The target was a DUF192 domain-containing protein from a Candidatus Aenigmatarchaeota archaeon.

Target sequence: MKNTTVTVHGRTLRVRAVFNILSQMRGMMFRSWRDVGDGMLFVFPREARWGVEMPFCVPMDLVFVDRNGIVVDVQEATPWKLNPLTWKIYKPCAACAYVLELRPGLGKLFKRGSKARLNL

Starting minibinder sequence: MRRERRRLLRRLRRLAAEASRLNGDAAEIFDRLFDVFEKGNPAVRAMSVRAAEIVVRRLREAARARR

Backbone model:
């Protein structure tokens, strides 16, 4: 994992970039925001409509970004509760190459069509 | 209830074995999933198995992409 930054509309967020499959599957599972700063930046091996599952996670904002740095979707995500009917998969409305898992509220900095500078 | 717990535990063990074959570094996340399974109620046990299924699915996809 690598500490880096994301800039959007002149605002800079500190995130942990995760490249390998197991770090990505772990994600925020069994973690707190104290450990990761503003969030995590998932770097996928290809562009696709990657779904986000929320077992054992914490509340977060999801920002889906295409390979050109353009925000394609922003969603608020809640962790899976004990009732399996709550086990929603959060999918973007278009293909993405990156996902930001952010502290609740930080997703408001992003809108569909925004250019996010990913300092990878 | 005890039958369901045993069935889910067998499935979790099979998923862990497959994950280990696909990527030996999977042990750490599965240690966490086994721990919550052991301590959890039936809903937590089901969620731990579902999380394990997600991990194996992604490991399978990653293995295919390397070819």
């Amino acid at each position: 994992m690598k500490n880096t930054t994301v800039t959007v509309h002149g605002r800079t967020l500190r995130v942990r970039a995760v490249f390998n499959i197991l770090s990505q599957m772990r994600g925020m599972m069994f973690r707190s925001w104290r450990d990761v700063g503003d969030g995590m930046l998932f770097v996928f091996p290809r562009e696709a409509r990657w779904g986000v599952e929320m077992p054992f996670c914490v509340p977060m904002d999801l920002v889906f970004v295409d390979r050109n740095g353009i925000v394609v979707d922003v969603q608020e995500a809640t962790p899976w509760k004990l009732n399996p009917l709550t086990w929603k998969i959060y999918k973007p409305c278009a293909a993405c190459a990156y996902v930001l898992e952010l502290r609740p509220g930080l997703g408001k900095l992003f809108k569909r069509g925004s250019k996010a500078r990913l300092n990878l | 209830m005890r039958r369901e717990r045993r069935r889910l535990l067998r499935r979790l063990r099979r998923l862990a074995a497959e994950a280990s074959r696909l990527n030996g570094d999977a042990a750490e996340i599965f240690d966490r999933l086994f721990d919550v399974f052991e301590k959890g109620n039936p809903a937590v046990r089901a969620m731990s198995v579902r999380a394990a299924e997600i991990v194996v699915r992604r490991l399978r996809e990653a293995a295919r992409a390397r070819r």

All structures and effects on binding described here were predicted by computation, and none was measured in an experiment.

The first variant, V44→W/M47→F/A51→L, ranked lower than the starting design, which remained the template. All three positions lay on binder helix 3 against target F56, with M47 and A51 also meeting target P55, and M47 reaching target W80 and W87. After the swaps, the binder could not be placed reliably. Enlarging three side chains around one patch may have crowded it, although no single swap could be blamed.

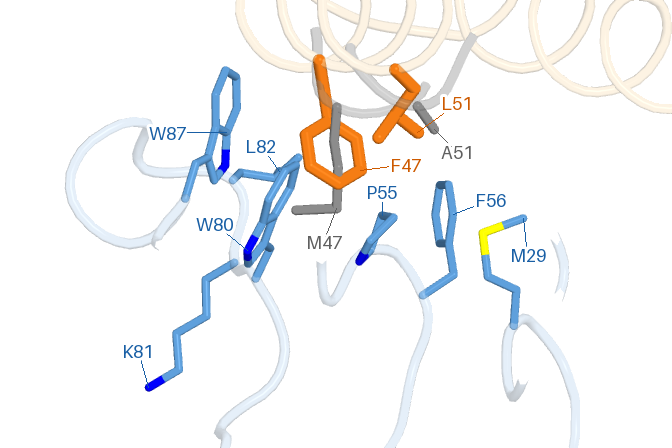
Binder swaps M47→F/A51→L near target P55, F56, W80 and W87, with old side chains in gray, new ones in orange and target residues in blue. Here and below, any dashes link polar atoms that lie close in one sampled model; the description keeps to bonds found in a majority of the models.

On its own, M47→W was predicted to be damaging. The methionine had fitted among target P55, F56, W80 and W87, whereas the tryptophan variant yielded no dependable model of the complex. A site lined with rings may accommodate a slender, flexible side chain more readily than a rigid indole.

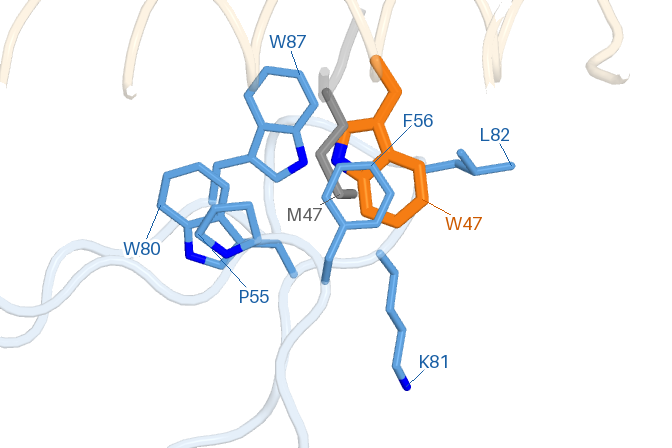
Binder swap M47→W among target P55, F56, W80 and W87.

With D25→F/R58→L, computed binding went down. Binder D25, on helix 2, had only grazed target L22, while R58, on helix 3, had rested against target I21 and M25. Leucine might seem a natural partner for those nonpolar residues, but the variant had no well-defined binding mode. The loss of arginine's reach or the ring added at position 25 could have been responsible.

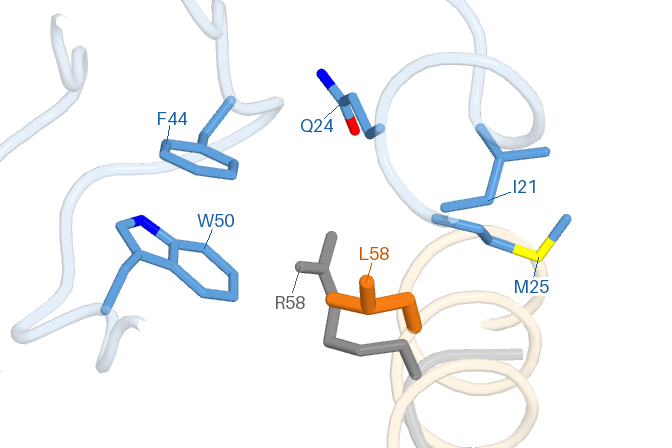
Binder swap R58→L beside target I21, Q24, M25, F44 and W50.

The helix 3 swap R50→K was predicted to be tolerated, with about the same rank, and was not carried forward. Lysine lay against target W80 and W87 just as arginine had. Both offer a long aliphatic stem and a positive tip, features that generally suit tryptophan rings and may have made them interchangeable here.

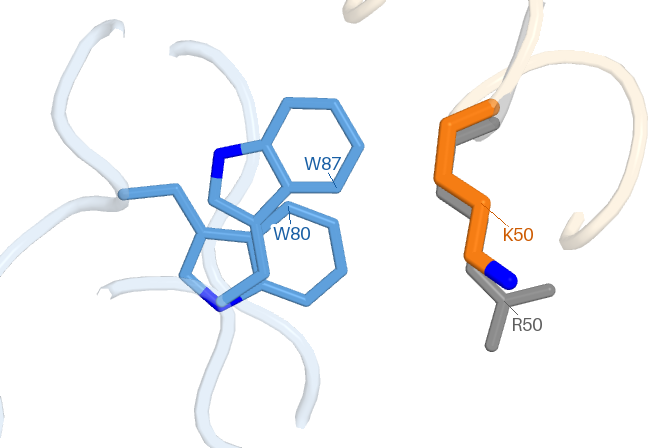
Binder swap R50→K next to target W80 and W87.

Further along helix 3, R57→V left the ranking essentially unchanged, and the template kept its arginine. That residue had formed a salt bridge with target E53, whereas valine made no consistent contact with the target. The ion pair therefore seemed to contribute little, as is common when water competes for both charges.

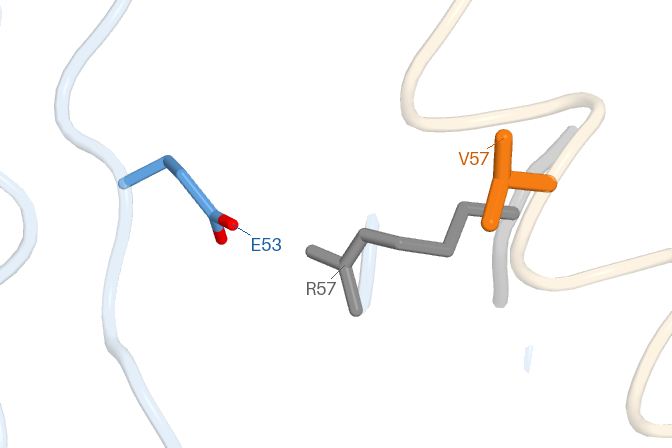
Binder swap R57→V with target E53.

The variant R32→W/M47→L was inferior by the score. On helix 2, binder R32 had leaned on target F30 while sitting near the like charge of target R26. Tryptophan removed that charge, yet no trustworthy complex emerged. Branched leucine may have fitted the site between target F56, W80 and W87 less well than methionine, but the effects of the two swaps were not separable.

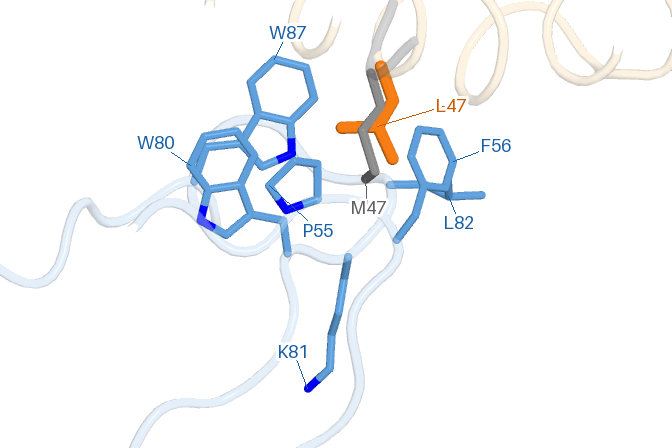
Binder swap M47→L among target P55, F56, W80 and W87.

Combining E28→L/I54→L/R58→Y gave a design that ranked lower than the template. Binder E28, on helix 2, had scarcely reached target R26. On helix 3, I54 had contacted target E53 and W80, and R58 target I21 and M25. The variant's placement was too uncertain for contacts to explain the result, although it was the second unfavorable combination to lack R58.

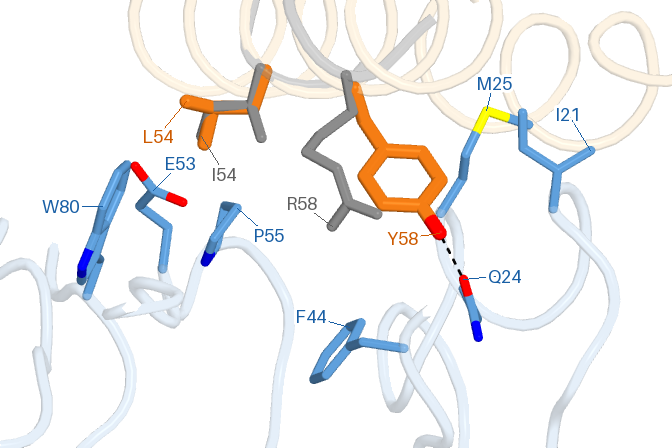
Binder swaps I54→L/R58→Y near target I21, M25, E53 and W80.

For V36→K/A51→L, computed binding fell. Binder V36, on helix 2, had sat against target F30 and F56, and A51 against target P55 and F56, but the new side chains could not be located with confidence. Burying a lysine charge between phenylalanines would probably be costly, as would forcing leucine into a space sized for alanine.

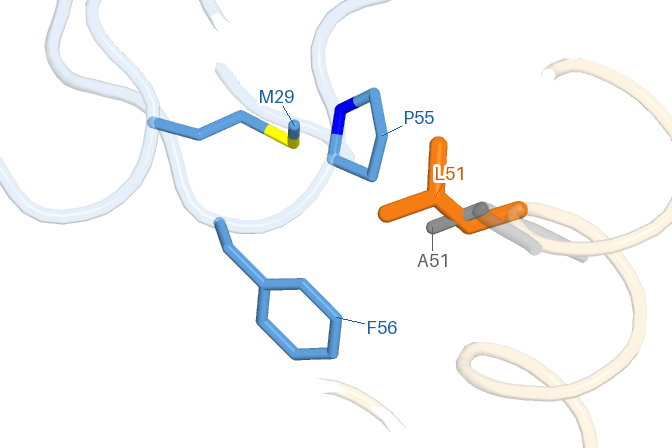
Binder swap A51→L facing target M29, P55 and F56.

The helix 2 swap A26→G was neutral by the score and was not adopted. Alanine had brushed target L22, and glycine brushed both L22 and M25. Elsewhere, binder I29 gained contact with target F30 and binder A62 with target I21, while binder S48 lost target F56. These small shifts may have offset one another.

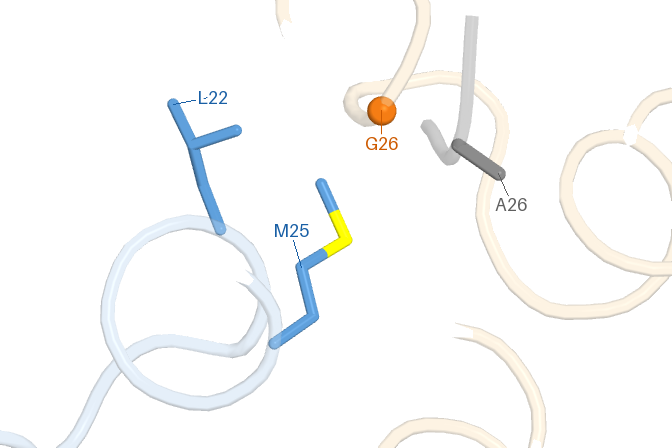
Binder swap A26→G beside target L22 and M25.

The pair R32→Y/S48→F was predicted to be damaging. In the template, R32 had met target F30, and S48, on helix 3, had met target F56. The added rings could in principle have stacked on these phenylalanines, but no convincing bound arrangement was found. One possible cause was too little room for phenylalanine where a serine had been.

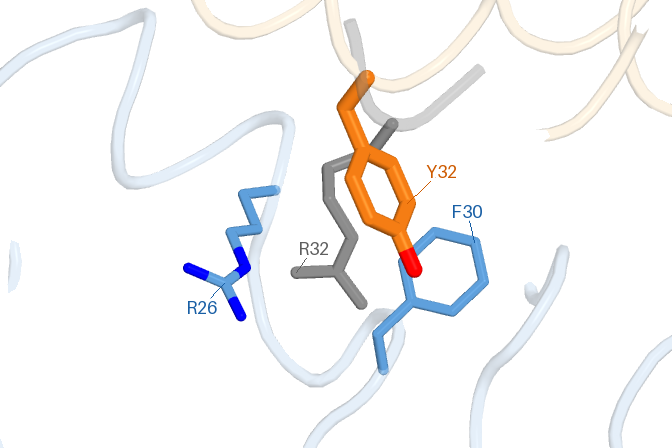
Binder swap R32→Y near target R26 and F30.

On helix 2, I29→E/L33→V ranked lower. Binder I29 had lain along target R26, and L33 against target F30 and F56. Although glutamate offered R26 an opposite charge, the complex was no longer reliably modeled. Both swaps reduced nonpolar surface, which this part of the target may have needed more than an ion pair.

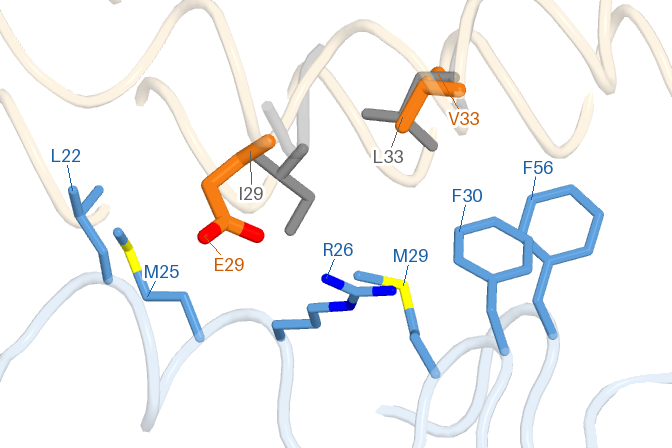
Binder swaps I29→E/L33→V with target R26, M29, F30 and F56.

The single swap I29→L ranked higher and became the template. Leucine kept the contact with target R26 and added target F30, while binder A26 settled against target L22. Because leucine and isoleucine are isomers, the gain probably came from shape. Moving the branch away from the backbone suits a helix and may have brought the methyl groups closer to the aromatic ring.

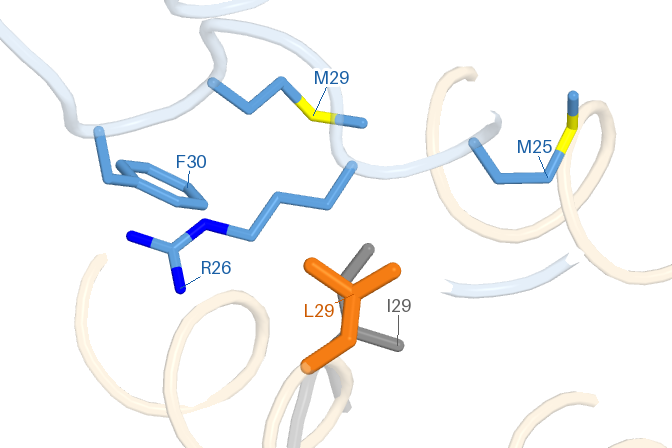
Binder swap I29→L among target M25, R26, M29 and F30.

When R32→K/L33→F was added, computed binding went up, and both swaps were carried forward. Binder F33 retained target F30 and F56 and also reached target M29, plausibly filling this aromatic and methionine-lined patch more completely. Binder K32 stayed on target F30 and now also packed against target R26, although the two positive charges remained close. Neither swap was tested alone, so the gain belonged to the pair.

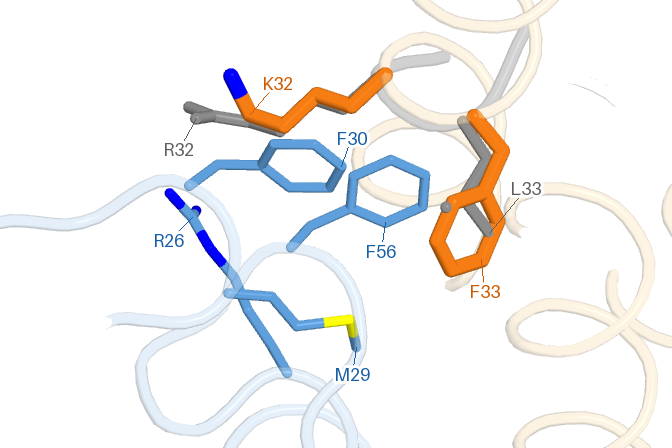
Binder swaps R32→K/L33→F against target R26, M29, F30 and F56.

The variant N23→D/A43→G was predicted to be advantageous and replaced the template. In the loop before helix 2, aspartate touched target L22 as asparagine had. On helix 3, glycine largely gave up alanine's contact with target L82, while binder M47 gained both K81 and L82 of the target. Removing the methyl group may have let that target loop close around the methionine, though aspartate could also have helped by stabilizing the start of helix 2.

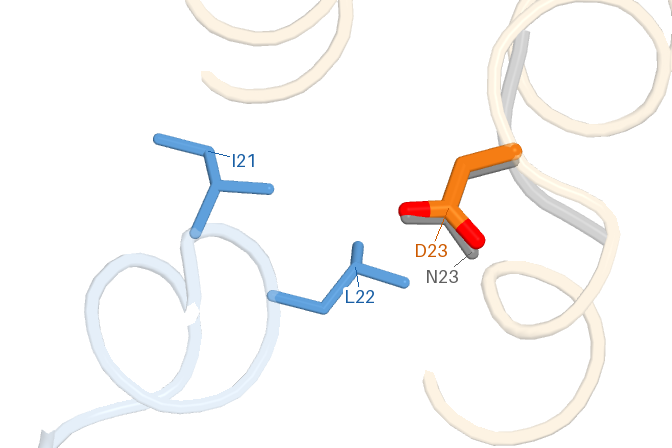
Binder swap N23→D near target I21 and L22.

With S48→A, computed binding stayed about level, and serine was retained. Either residue contacted target F56, suggesting that the hydroxyl was dispensable. Taken with the earlier variant carrying phenylalanine here, this was consistent with a position where small size mattered more than polarity.

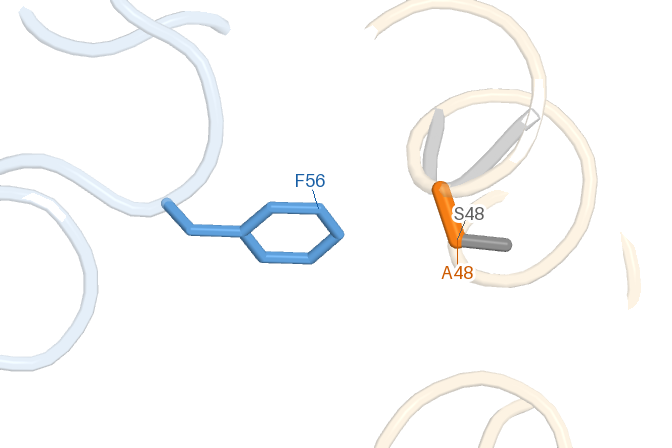
Binder swap S48→A next to target F56.

The combination N41→P/A46→R/I54→L was superior by the score and became the template. Binder P41, in the loop before helix 3, and R46, within that helix, only skimmed target L82 and W87, respectively, like their predecessors. At position 54, leucine kept target E53 and W80 but lost the contact that isoleucine had by then made with target M25. Binder A62 gained target I21, and binder L29 lost target M29. These contacts did not clearly explain the improvement, which might have involved proline stiffening the loop. The result did show that I54→L, previously part of a lower-ranked variant, was acceptable in this setting.

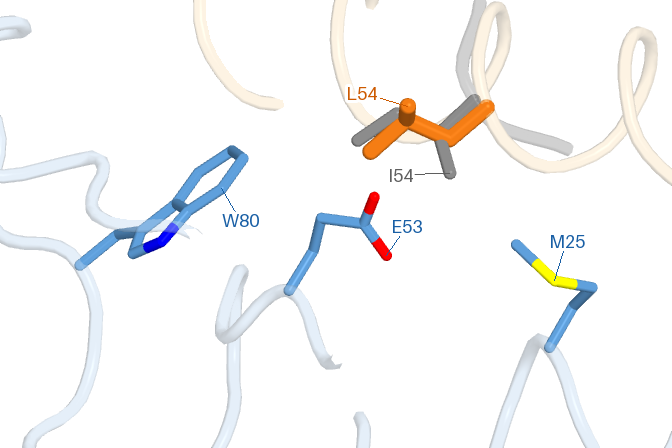
Binder swap I54→L with target M25, E53 and W80.

The variant A26→L/R46→Y ranked far lower and was discarded. Leucine still contacted target L22, tyrosine made fuller contact with target W87, and binder L29 regained target M29. However, packing was lost between binder K32 and target R26, binder V44 and target F56, and binder M47 and target P55. Extra bulk at one or both edges may have levered the binder away from the center of the site.

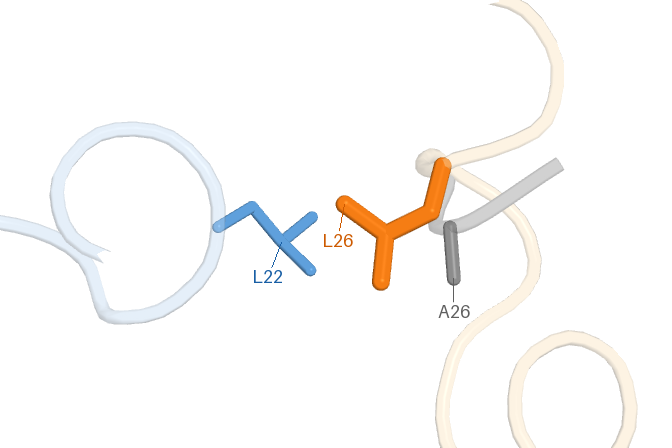
Binder swap A26→L beside target L22.

On helix 3, L59→W lowered computed binding, and the template was kept. Leucine had contacted target I21, whereas tryptophan spanned I21 and L22. Binder R58 also gained a salt bridge with target E53, but binder A26 lost its contact with target L22. The indole may have disturbed the neighboring packing at a cost that the new contacts did not repay.

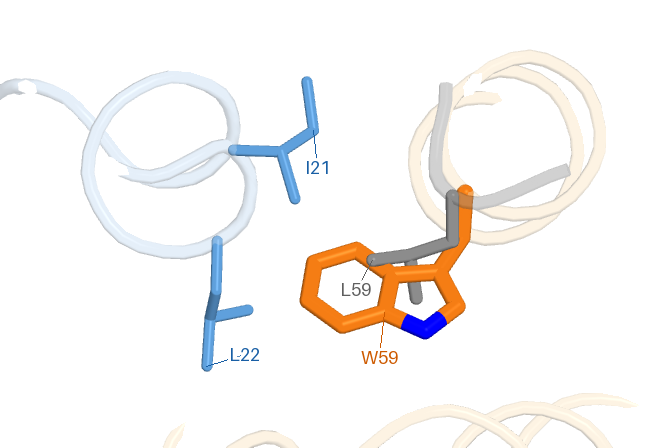
Binder swap L59→W near target I21 and L22.

The best design overall carried N23→D/I29→L/R32→K/L33→F/N41→P/A43→G/A46→R/I54→L. It ranked far higher than the starting design, and its interface was predicted with confidence.

Final sequence: MRRERRRLLRRLRRLAAEASRLDGDAAELFDKFFDVFEKGPPGVRRMSVRAAELVVRRLREAARARR

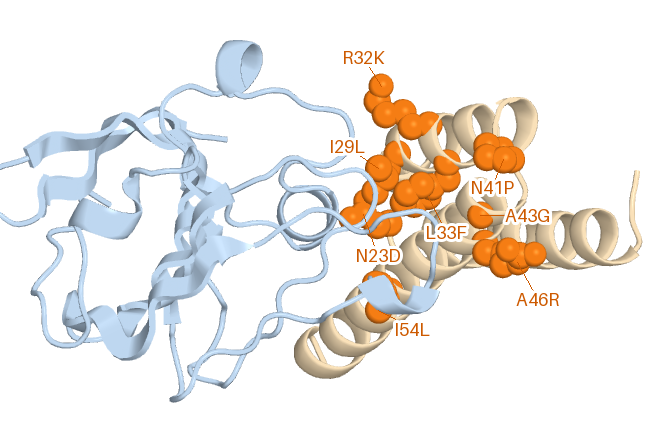
The whole final complex, with the target in pale blue, the binder in pale orange and side chains that differ from the start as orange spheres.

Against this target, the predictions favored a closely fitted, largely nonpolar face built from two helices. On binder helix 2, leucine at 29, phenylalanine at 33 and valine at 36 together covered target R26, M29, F30 and F56, with lysine at 32 alongside. On helix 3, they favored a flexible methionine at 47, bridging target P55 and F56 to the loop bearing W80, K81, L82 and W87. Around it lay compact residues: valine at 44, serine or alanine at 48, and alanine at 51. Arginine or lysine at binder position 50 suited the two target tryptophans, and binder L54 met target E53 and W80. Binder V55, R58, L59 and A62 covered target I21 and M25, while a small residue at 26 sufficed beside target L22.

The predictions disfavored tryptophan at binder positions 47 and 59. With less certainty, since the swaps came in combinations, they also disfavored bulk at 26, 44, 48 and 51, aromatic rings at 32 and 46, charge at 29 and 36, and replacement of R58. A salt bridge to target E53 brought no evident benefit, and contacts added at the rim did not compensate for lost packing around target P55 and F56.